An antibody Fv against an HPr family phosphocarrier protein

The starting design was an antibody Fv that had no well-defined position on its target, an HPr family phosphocarrier protein from Lachnospiraceae. Every structure and outcome described here was computed, and none was measured in an experiment.

Target sequence: MYNKKTVIRLNTLDDVQEFVGAASKCDFDIDLKYRQILIDAKSLLGVIGIGTNNDFKVCYMGDDQAFDNVVDKFTVA

Starting design: VH: QVQLVQSGAEVKKPGASVKVSCKAFGYVFTRRRMHWVRQAPGQGLEWVGWIHLAGGLTNYAQKFQGRVTMTRDTSISTAYMELSRLRSDDTAVYYCARNTSSLFSLGIWGQGTMVTVSS VL: DIQMTQSPSSVSASVGDRVTIACRASESILWALNWYQQRPGKAPQLLIYAASILHSGVPSRFSGSGSGTDFTLTINSLQPEDFATYYCQQHFNGTFTFGGGTKLEIK

Backbone model:
Amino acid sequence: MYNKKTVIRLNTLDDVQEFVGAASKCDFDIDLKYRQILIDAKSLLGVIGIGTNNDFKVCYMGDDQAFDNVVDKFTVA
Amino acid sequence: QVQLVQSGAEVKKPGASVKVSCKAFGYVFTRRRMHWVRQAPGQGLEWVGWIHLAGGLTNYAQKFQGRVTMTRDTSISTAYMELSRLRSDDTAVYYCARNTSSLFSLGIWGQGTMVTVSS
Amino acid sequence: DIQMTQSPSSVSASVGDRVTIACRASESILWALNWYQQRPGKAPQLLIYAASILHSGVPSRFSGSGSGTDFTLTINSLQPEDFATYYCQQHFNGTFTFGGGTKLEIK
């Protein structure tokens, strides 16, 4: 079961690059959900393919402070 | 050299269980999920499921729900697939495979483990 | 369930030929399609991901195209090592379905 779930919004290509970059450094898988589509958060192509200005549900099980900070930055309050 | 090395062939009777192992080398074991795919003799590929290796979350194909259990031991970089209540049509080569960095593509495959179920 | 239909189920060709293999999804899977090669007695190997991107080390004679429901694998100038079975595979919504396979045989 995922122990961390939140909704993020990535507004620009720079936001996507920052998010994917941080995700790629994690020693655990990170899932993004957009509607019914499941995306590898470490795949720049996958995230760009959905596009910017969309809400993604970020789901993961693991701890990485740098990634947690980036998730918090983009979390939709 | 990223590689996946699987346990040896198994012969089982109907109703038994089998547990196949897959040891990973050359990368951080928990960074990518592990998939299991099987192939009956002369047939196509069939996805069994995947496991997140860090947290242990699993997703099984509906056909195997209730009969398959995927686990891992991160201390020895090894994933396991156990299939219970075996039938003759479970005879197949079982592969472990790791997805690559993008789009759930299976870029690294184990050598396969033949499981034969016969009375 | 997303079903993947490959055609043809088998094809005979000669070294140097160009071969095209089709894969159709029962509903749109966007770009979520991979191609695999399986030589006899060997594990499958990834050829193409995201419908059209060659996996590392795959010869440029392989190409993939398509999106949505219709996808194509093309092999230009067949080599002896290309005589194998080819599978498409969708991964839309994190579940996986393989096509039935296309066996490429030497003529």

Residues were numbered sequentially along each chain, without an antibody numbering scheme. Each variant carried one mutation and was compared with the running best, initially the starting design.

VH F104T replaced an aromatic ring in CDR-H3 with a small polar side chain. Without a reliable pose, Phe104 had no assignable partners. The variant was predicted to bind more weakly. Its placement was also uncertain, so no contact explained the loss.

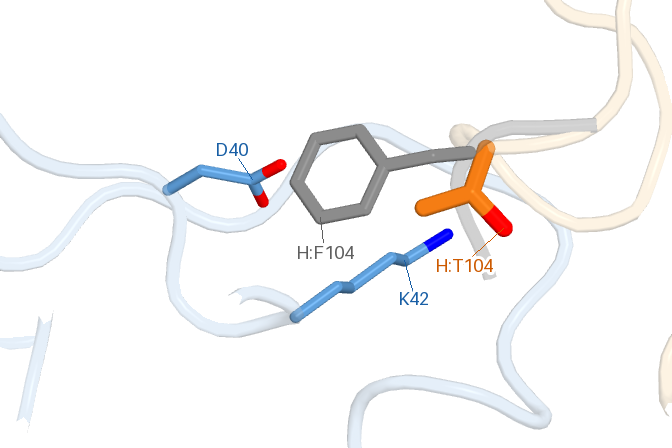
VH F104T near target Asp40 and Lys42, with the old binder laid onto the new pose, the old side chain gray, the new one orange and target residues blue. The close-ups each come from a single predicted structure, whose polar contacts are dashed; the description keeps to bonds found in a majority of the models.

VH G55W put the largest side chain at a CDR-H2 glycine whose neighbours were unknown. Predicted binding was reduced, and the pose remained unsettled. The loop may have needed the compactness or backbone freedom of glycine.

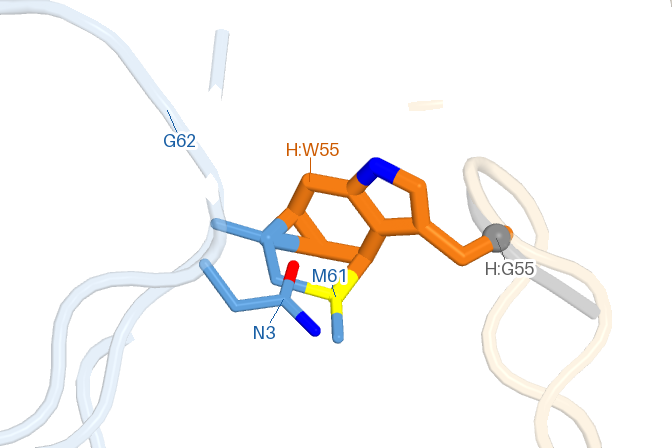
VH G55W near target Asn3, Met61 and Gly62, with the old binder laid onto the new pose.

In CDR-H1, VH R31G removed a long, positively charged side chain with no established partner. Weaker binding was predicted, again without a dependable pose. The loss of charge or a more flexible loop could have been responsible.

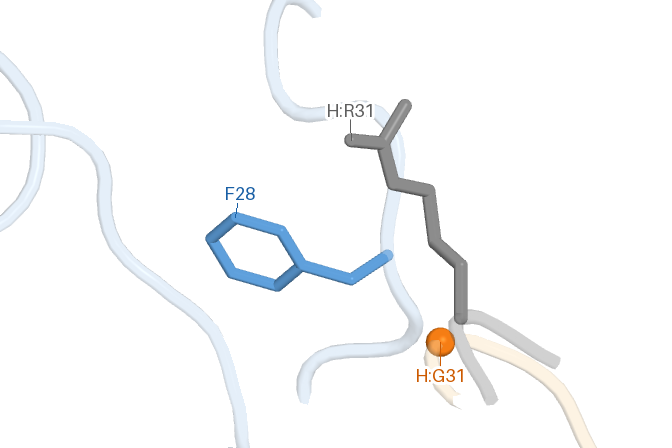
VH R31G near target Phe28, with the old binder laid onto the new pose.

VH A54S added a hydroxyl to a CDR-H2 alanine whose contacts were undefined. Predicted binding fell. The Fv still could not be placed, so a preference for a nonpolar group here was only a tentative inference.

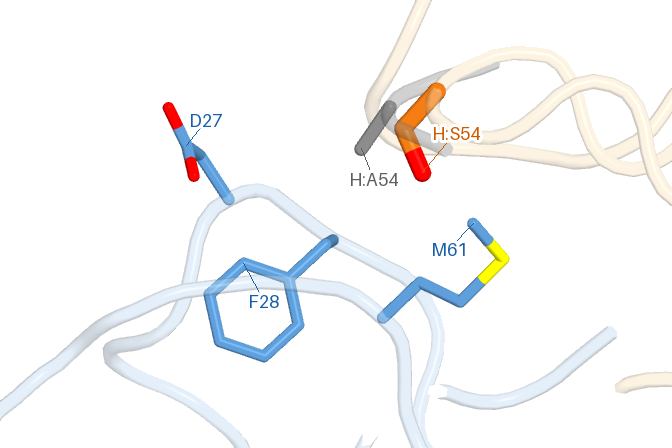
VH A54S with target Asp27, Phe28 and Met61.

VH F104V exchanged the CDR-H3 ring, still without known partners, for a smaller branched hydrocarbon. This variant was predicted to bind more weakly, and its pose was unresolved. Taken with threonine, valine suggested that hydrophobicity alone could not replace the size or shape of phenylalanine.

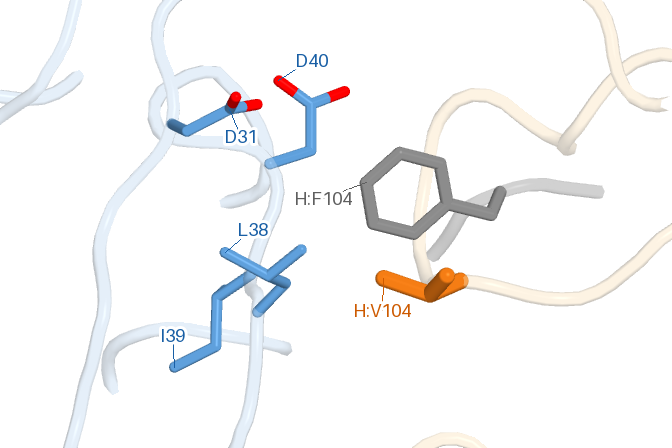
VH F104V with target Asp31, Leu38, Ile39 and Asp40.

VL A50R brought length and positive charge to CDR-L2, where the alanine had no assignable contacts. Predicted binding was reduced. No reliable arrangement emerged to show why.

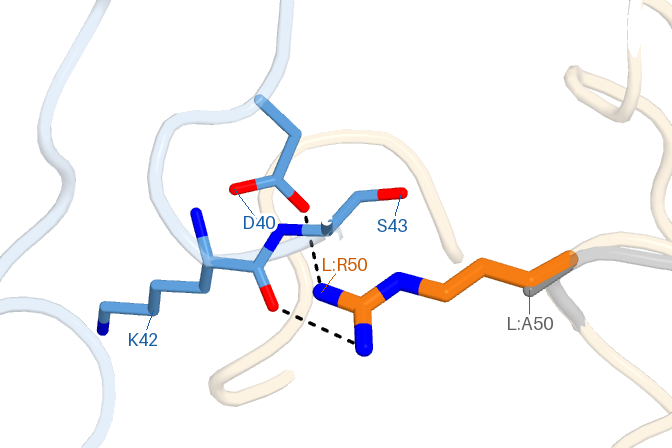
VL A50R near target Asp40, Lys42 and Ser43, with the old binder laid onto the new pose.

VH L103S replaced a CDR-H3 leucine, its contacts likewise unknown, with a small polar residue. The variant was predicted to bind much more tightly and became the running best. The Fv now took a definite pose, in which VH Ser103 just grazed target Asp40 and Ser43. Such light contact suggested that the benefit came from removing leucine, whose nonpolar bulk may have kept the loop from settling against this polar patch.

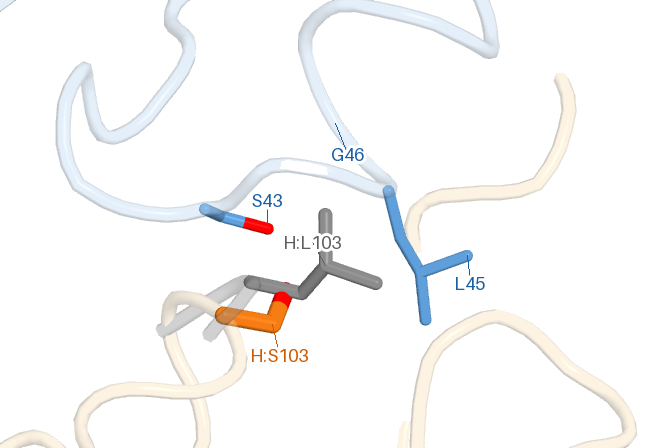
VH L103S with target Ser43, Leu45 and Gly46.

With VH Ser103 carried forward, VL W31L shrank a CDR-L1 tryptophan that had rested on target Gly46. Predicted binding was greatly reduced, and the pose became uncertain. A glycine leaves a shallow, exposed patch on a helix, which a broad indole ring probably covered better than leucine could.

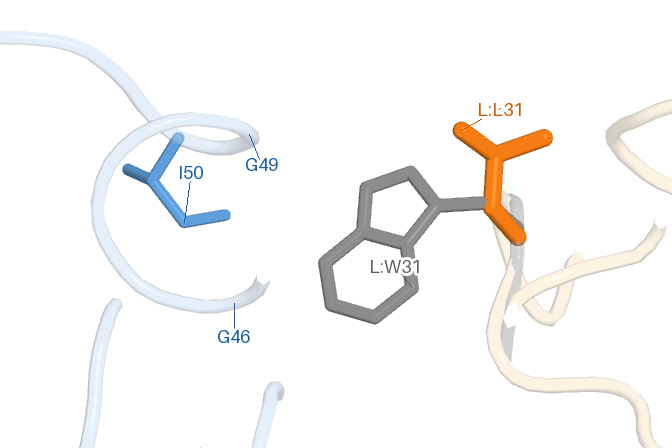
VL W31L laid onto the earlier design's pose, near target Gly46, Gly49 and Ile50.

VH A54D introduced a carboxylate where the CDR-H2 alanine had lain against target Phe28. Far weaker binding was predicted, with no settled pose. Target Phe28 lay between Asp27 and Asp29, so the mutation probably brought negative charge to a nonpolar contact in an already acidic loop. The earlier serine result also fitted a preference for a nonpolar side chain.

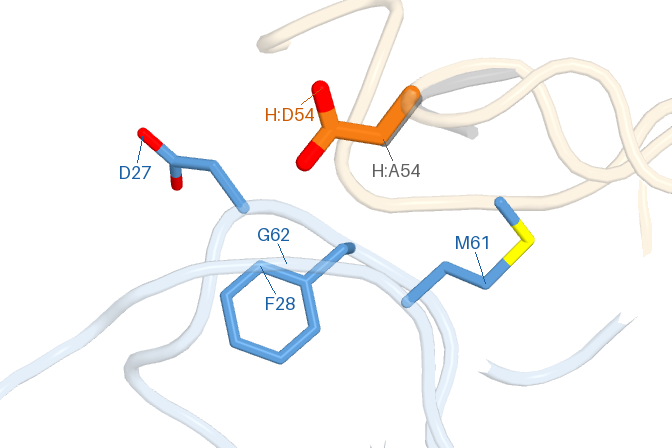
VH A54D laid onto the earlier design's pose, near target Asp27, Phe28 and Met61.

VH H52S shortened a CDR-H2 histidine that had pressed against target Asp29 and hydrogen-bonded to target Asp31. Predicted binding dropped sharply, and the Fv lost its defined position. Serine was still polar, but it was probably too small to fill the space that the ring had occupied.

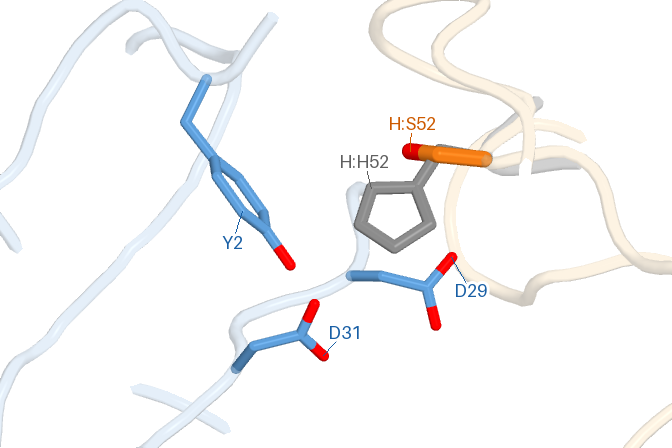
VH H52S laid onto the earlier design's pose, near target Tyr2, Asp29 and Asp31.

VH L106D placed a charge at a CDR-H3 leucine that had made no persistent contact with the target. The variant was predicted to bind much more weakly and could not be placed reliably. Target contacts did not explain this. The leucine may have supported the base of the loop or the junction of VH and VL, where a buried carboxylate would be costly.

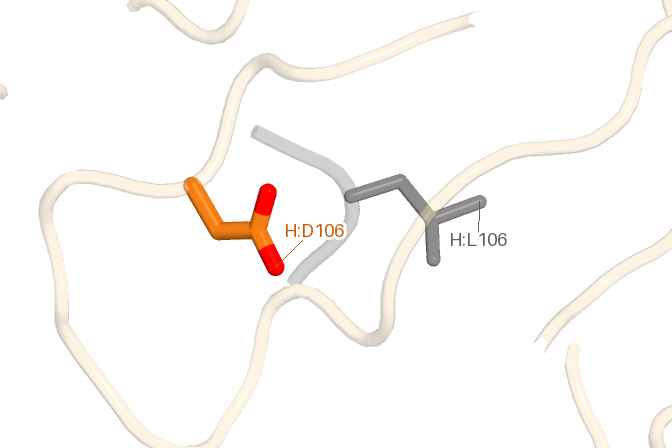
VH L106D laid onto the earlier design's pose, with no target residue close enough to be drawn.

VL A32F enlarged a CDR-L1 alanine that had also lacked a lasting target contact. Predicted binding was improved, and the mutation joined VH L103S in the running best. The new ring lay against Ile37 in a target strand. It apparently reached a hydrophobic surface that had been too distant for a methyl group.

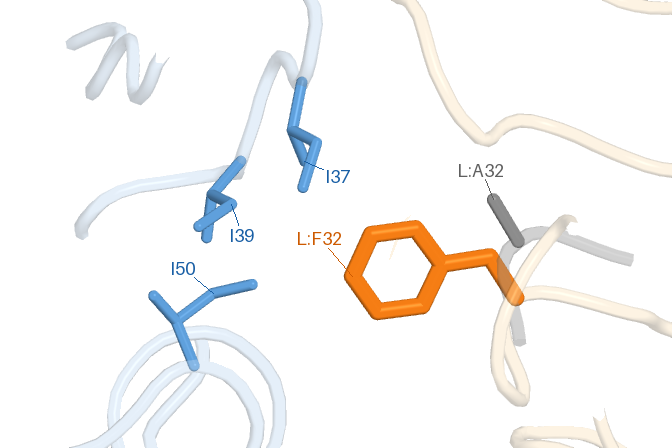
VL A32F with target Ile37, Ile39 and Ile50.

VH F104P put proline in place of the CDR-H3 phenylalanine, which in the running best lay along target Leu38, Ile39 and Asp40. A large reduction in predicted binding followed. Proline touched target Ser43 instead, and the position lost its contacts with the strand. Like threonine and valine, it probably offered too little surface to replace the aromatic ring, and its constrained backbone may also have reshaped the loop.

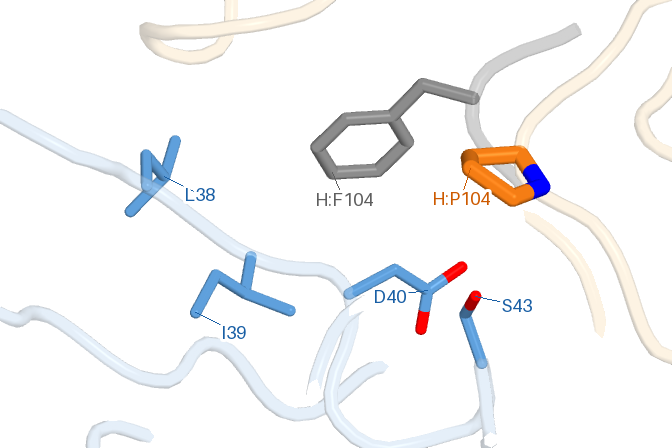
VH F104P with target Leu38, Ile39, Asp40 and Ser43.

VH G55I added a branched side chain where the CDR-H2 glycine had only brushed target Met61. The variant was predicted to bind far more weakly, and its placement was unclear. Both isoleucine and tryptophan had now been unfavorable here, suggesting either little room or a backbone turn that required glycine.

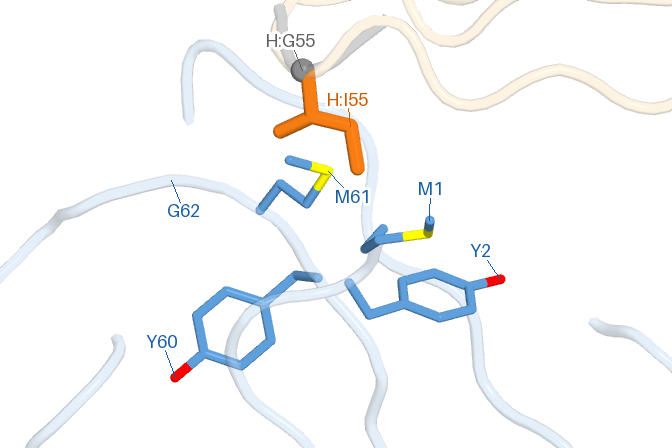
VH G55I laid onto the earlier design's pose, near target Met1, Tyr2 and Met61.

VH H52I substituted a branched hydrocarbon for the CDR-H2 histidine, which still touched target Asp29 and hydrogen-bonded to target Asp31. Predicted binding was greatly improved, making this variant the running best. VH Ile52 gave up both contacts and settled against target Tyr2. In CDR-H1, VH Arg32 gained a salt bridge with target Asp29, and VH Arg31 gained a hydrogen bond to the backbone of target Ser24, although it also approached the like charge of target Lys42.

The histidine's hydrogen bond was therefore dispensable in the model. Read alongside serine, isoleucine suggested that this position needed enough bulk to pack, preferably nonpolar bulk. Some of the gain may also have come from a shift in the fit of the neighbouring loop.

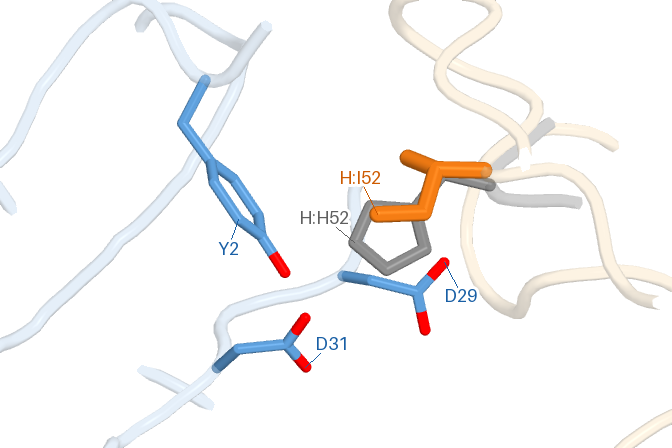
VH H52I with target Tyr2, Asp29 and Asp31.

VH F104R exchanged the CDR-H3 ring, still lying across target Leu38, Ile39 and Asp40, for a long cationic side chain. Predicted binding was severely reduced, and no dependable pose remained. Although arginine could in principle pair with target Asp40, it was probably a poor cover for the largely hydrophobic strand. All the substitutions at this position were consistent with a need for a broad nonpolar surface.

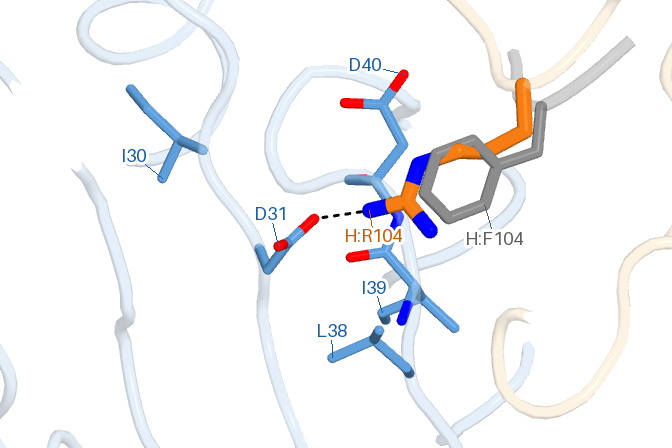
VH F104R with target Asp31, Leu38, Ile39 and Asp40.

The best design overall combined VH L103S, VL A32F and VH H52I. It had a well-defined modelled interface and was predicted to bind much more tightly than the starting design.

Final design: VH: QVQLVQSGAEVKKPGASVKVSCKAFGYVFTRRRMHWVRQAPGQGLEWVGWIILAGGLTNYAQKFQGRVTMTRDTSISTAYMELSRLRSDDTAVYYCARNTSSSFSLGIWGQGTMVTVSS VL: DIQMTQSPSSVSASVGDRVTIACRASESILWFLNWYQQRPGKAPQLLIYAASILHSGVPSRFSGSGSGTDFTLTINSLQPEDFATYYCQQHFNGTFTFGGGTKLEIK

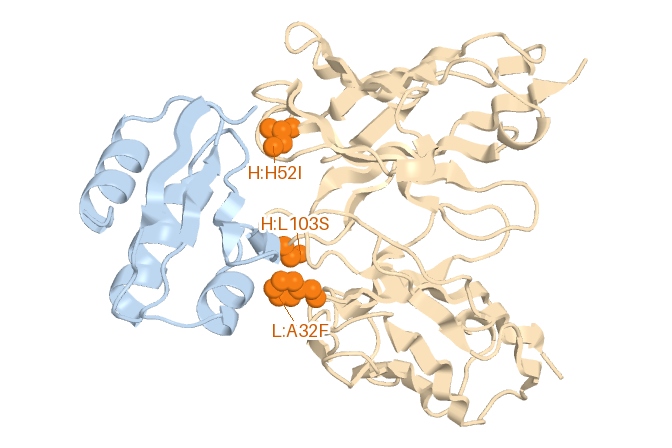
The whole final complex, with the target pale blue, the binder pale orange and the side chains that differ from the start shown as orange spheres.

Against the target's acidic stretch, the design that the predictions favored presented positive charge from CDR-H1. VH Arg31 formed a salt bridge with target Asp27, VH Arg32 with target Asp29 and Asp40, and VH Arg33 with target Asp29 and Asp31. Only the first of these arginines was mutated, so the case for the others rested on their modelled contacts.

Around those charges, the predictions favored nonpolar side chains matched in size to the surface. Aromatic rings suited the strand from target Ile37 to Asp40, which was covered by VH Phe104, VL Phe32 and the unvaried VL Phe92, whose backbone also hydrogen-bonded to that of target Leu38. The glycine-bearing helix was best served by the broad ring of VL Trp31, which finally lay on target Gly49. Aliphatic groups suited CDR-H2, with VH Ile52 on target Tyr2, VH Ala54 on target Phe28 and the unvaried VH Leu57 across target Met1, Tyr2 and Met61.

The predictions also favored small residues at VH Gly55 and at VH Ser103, whose backbone hydrogen-bonded to target Asp40 in the final design. They weighed against bulk at those positions, polarity at VH Ala54, a small polar substitute for VH Ile52, and removal of VH Arg31 or the rings of VH Phe104 and VL Trp31. Arginine at VL Ala50 and aspartate at VH Leu106 were disfavored as well, even though neither position made a steady contact in the final interface.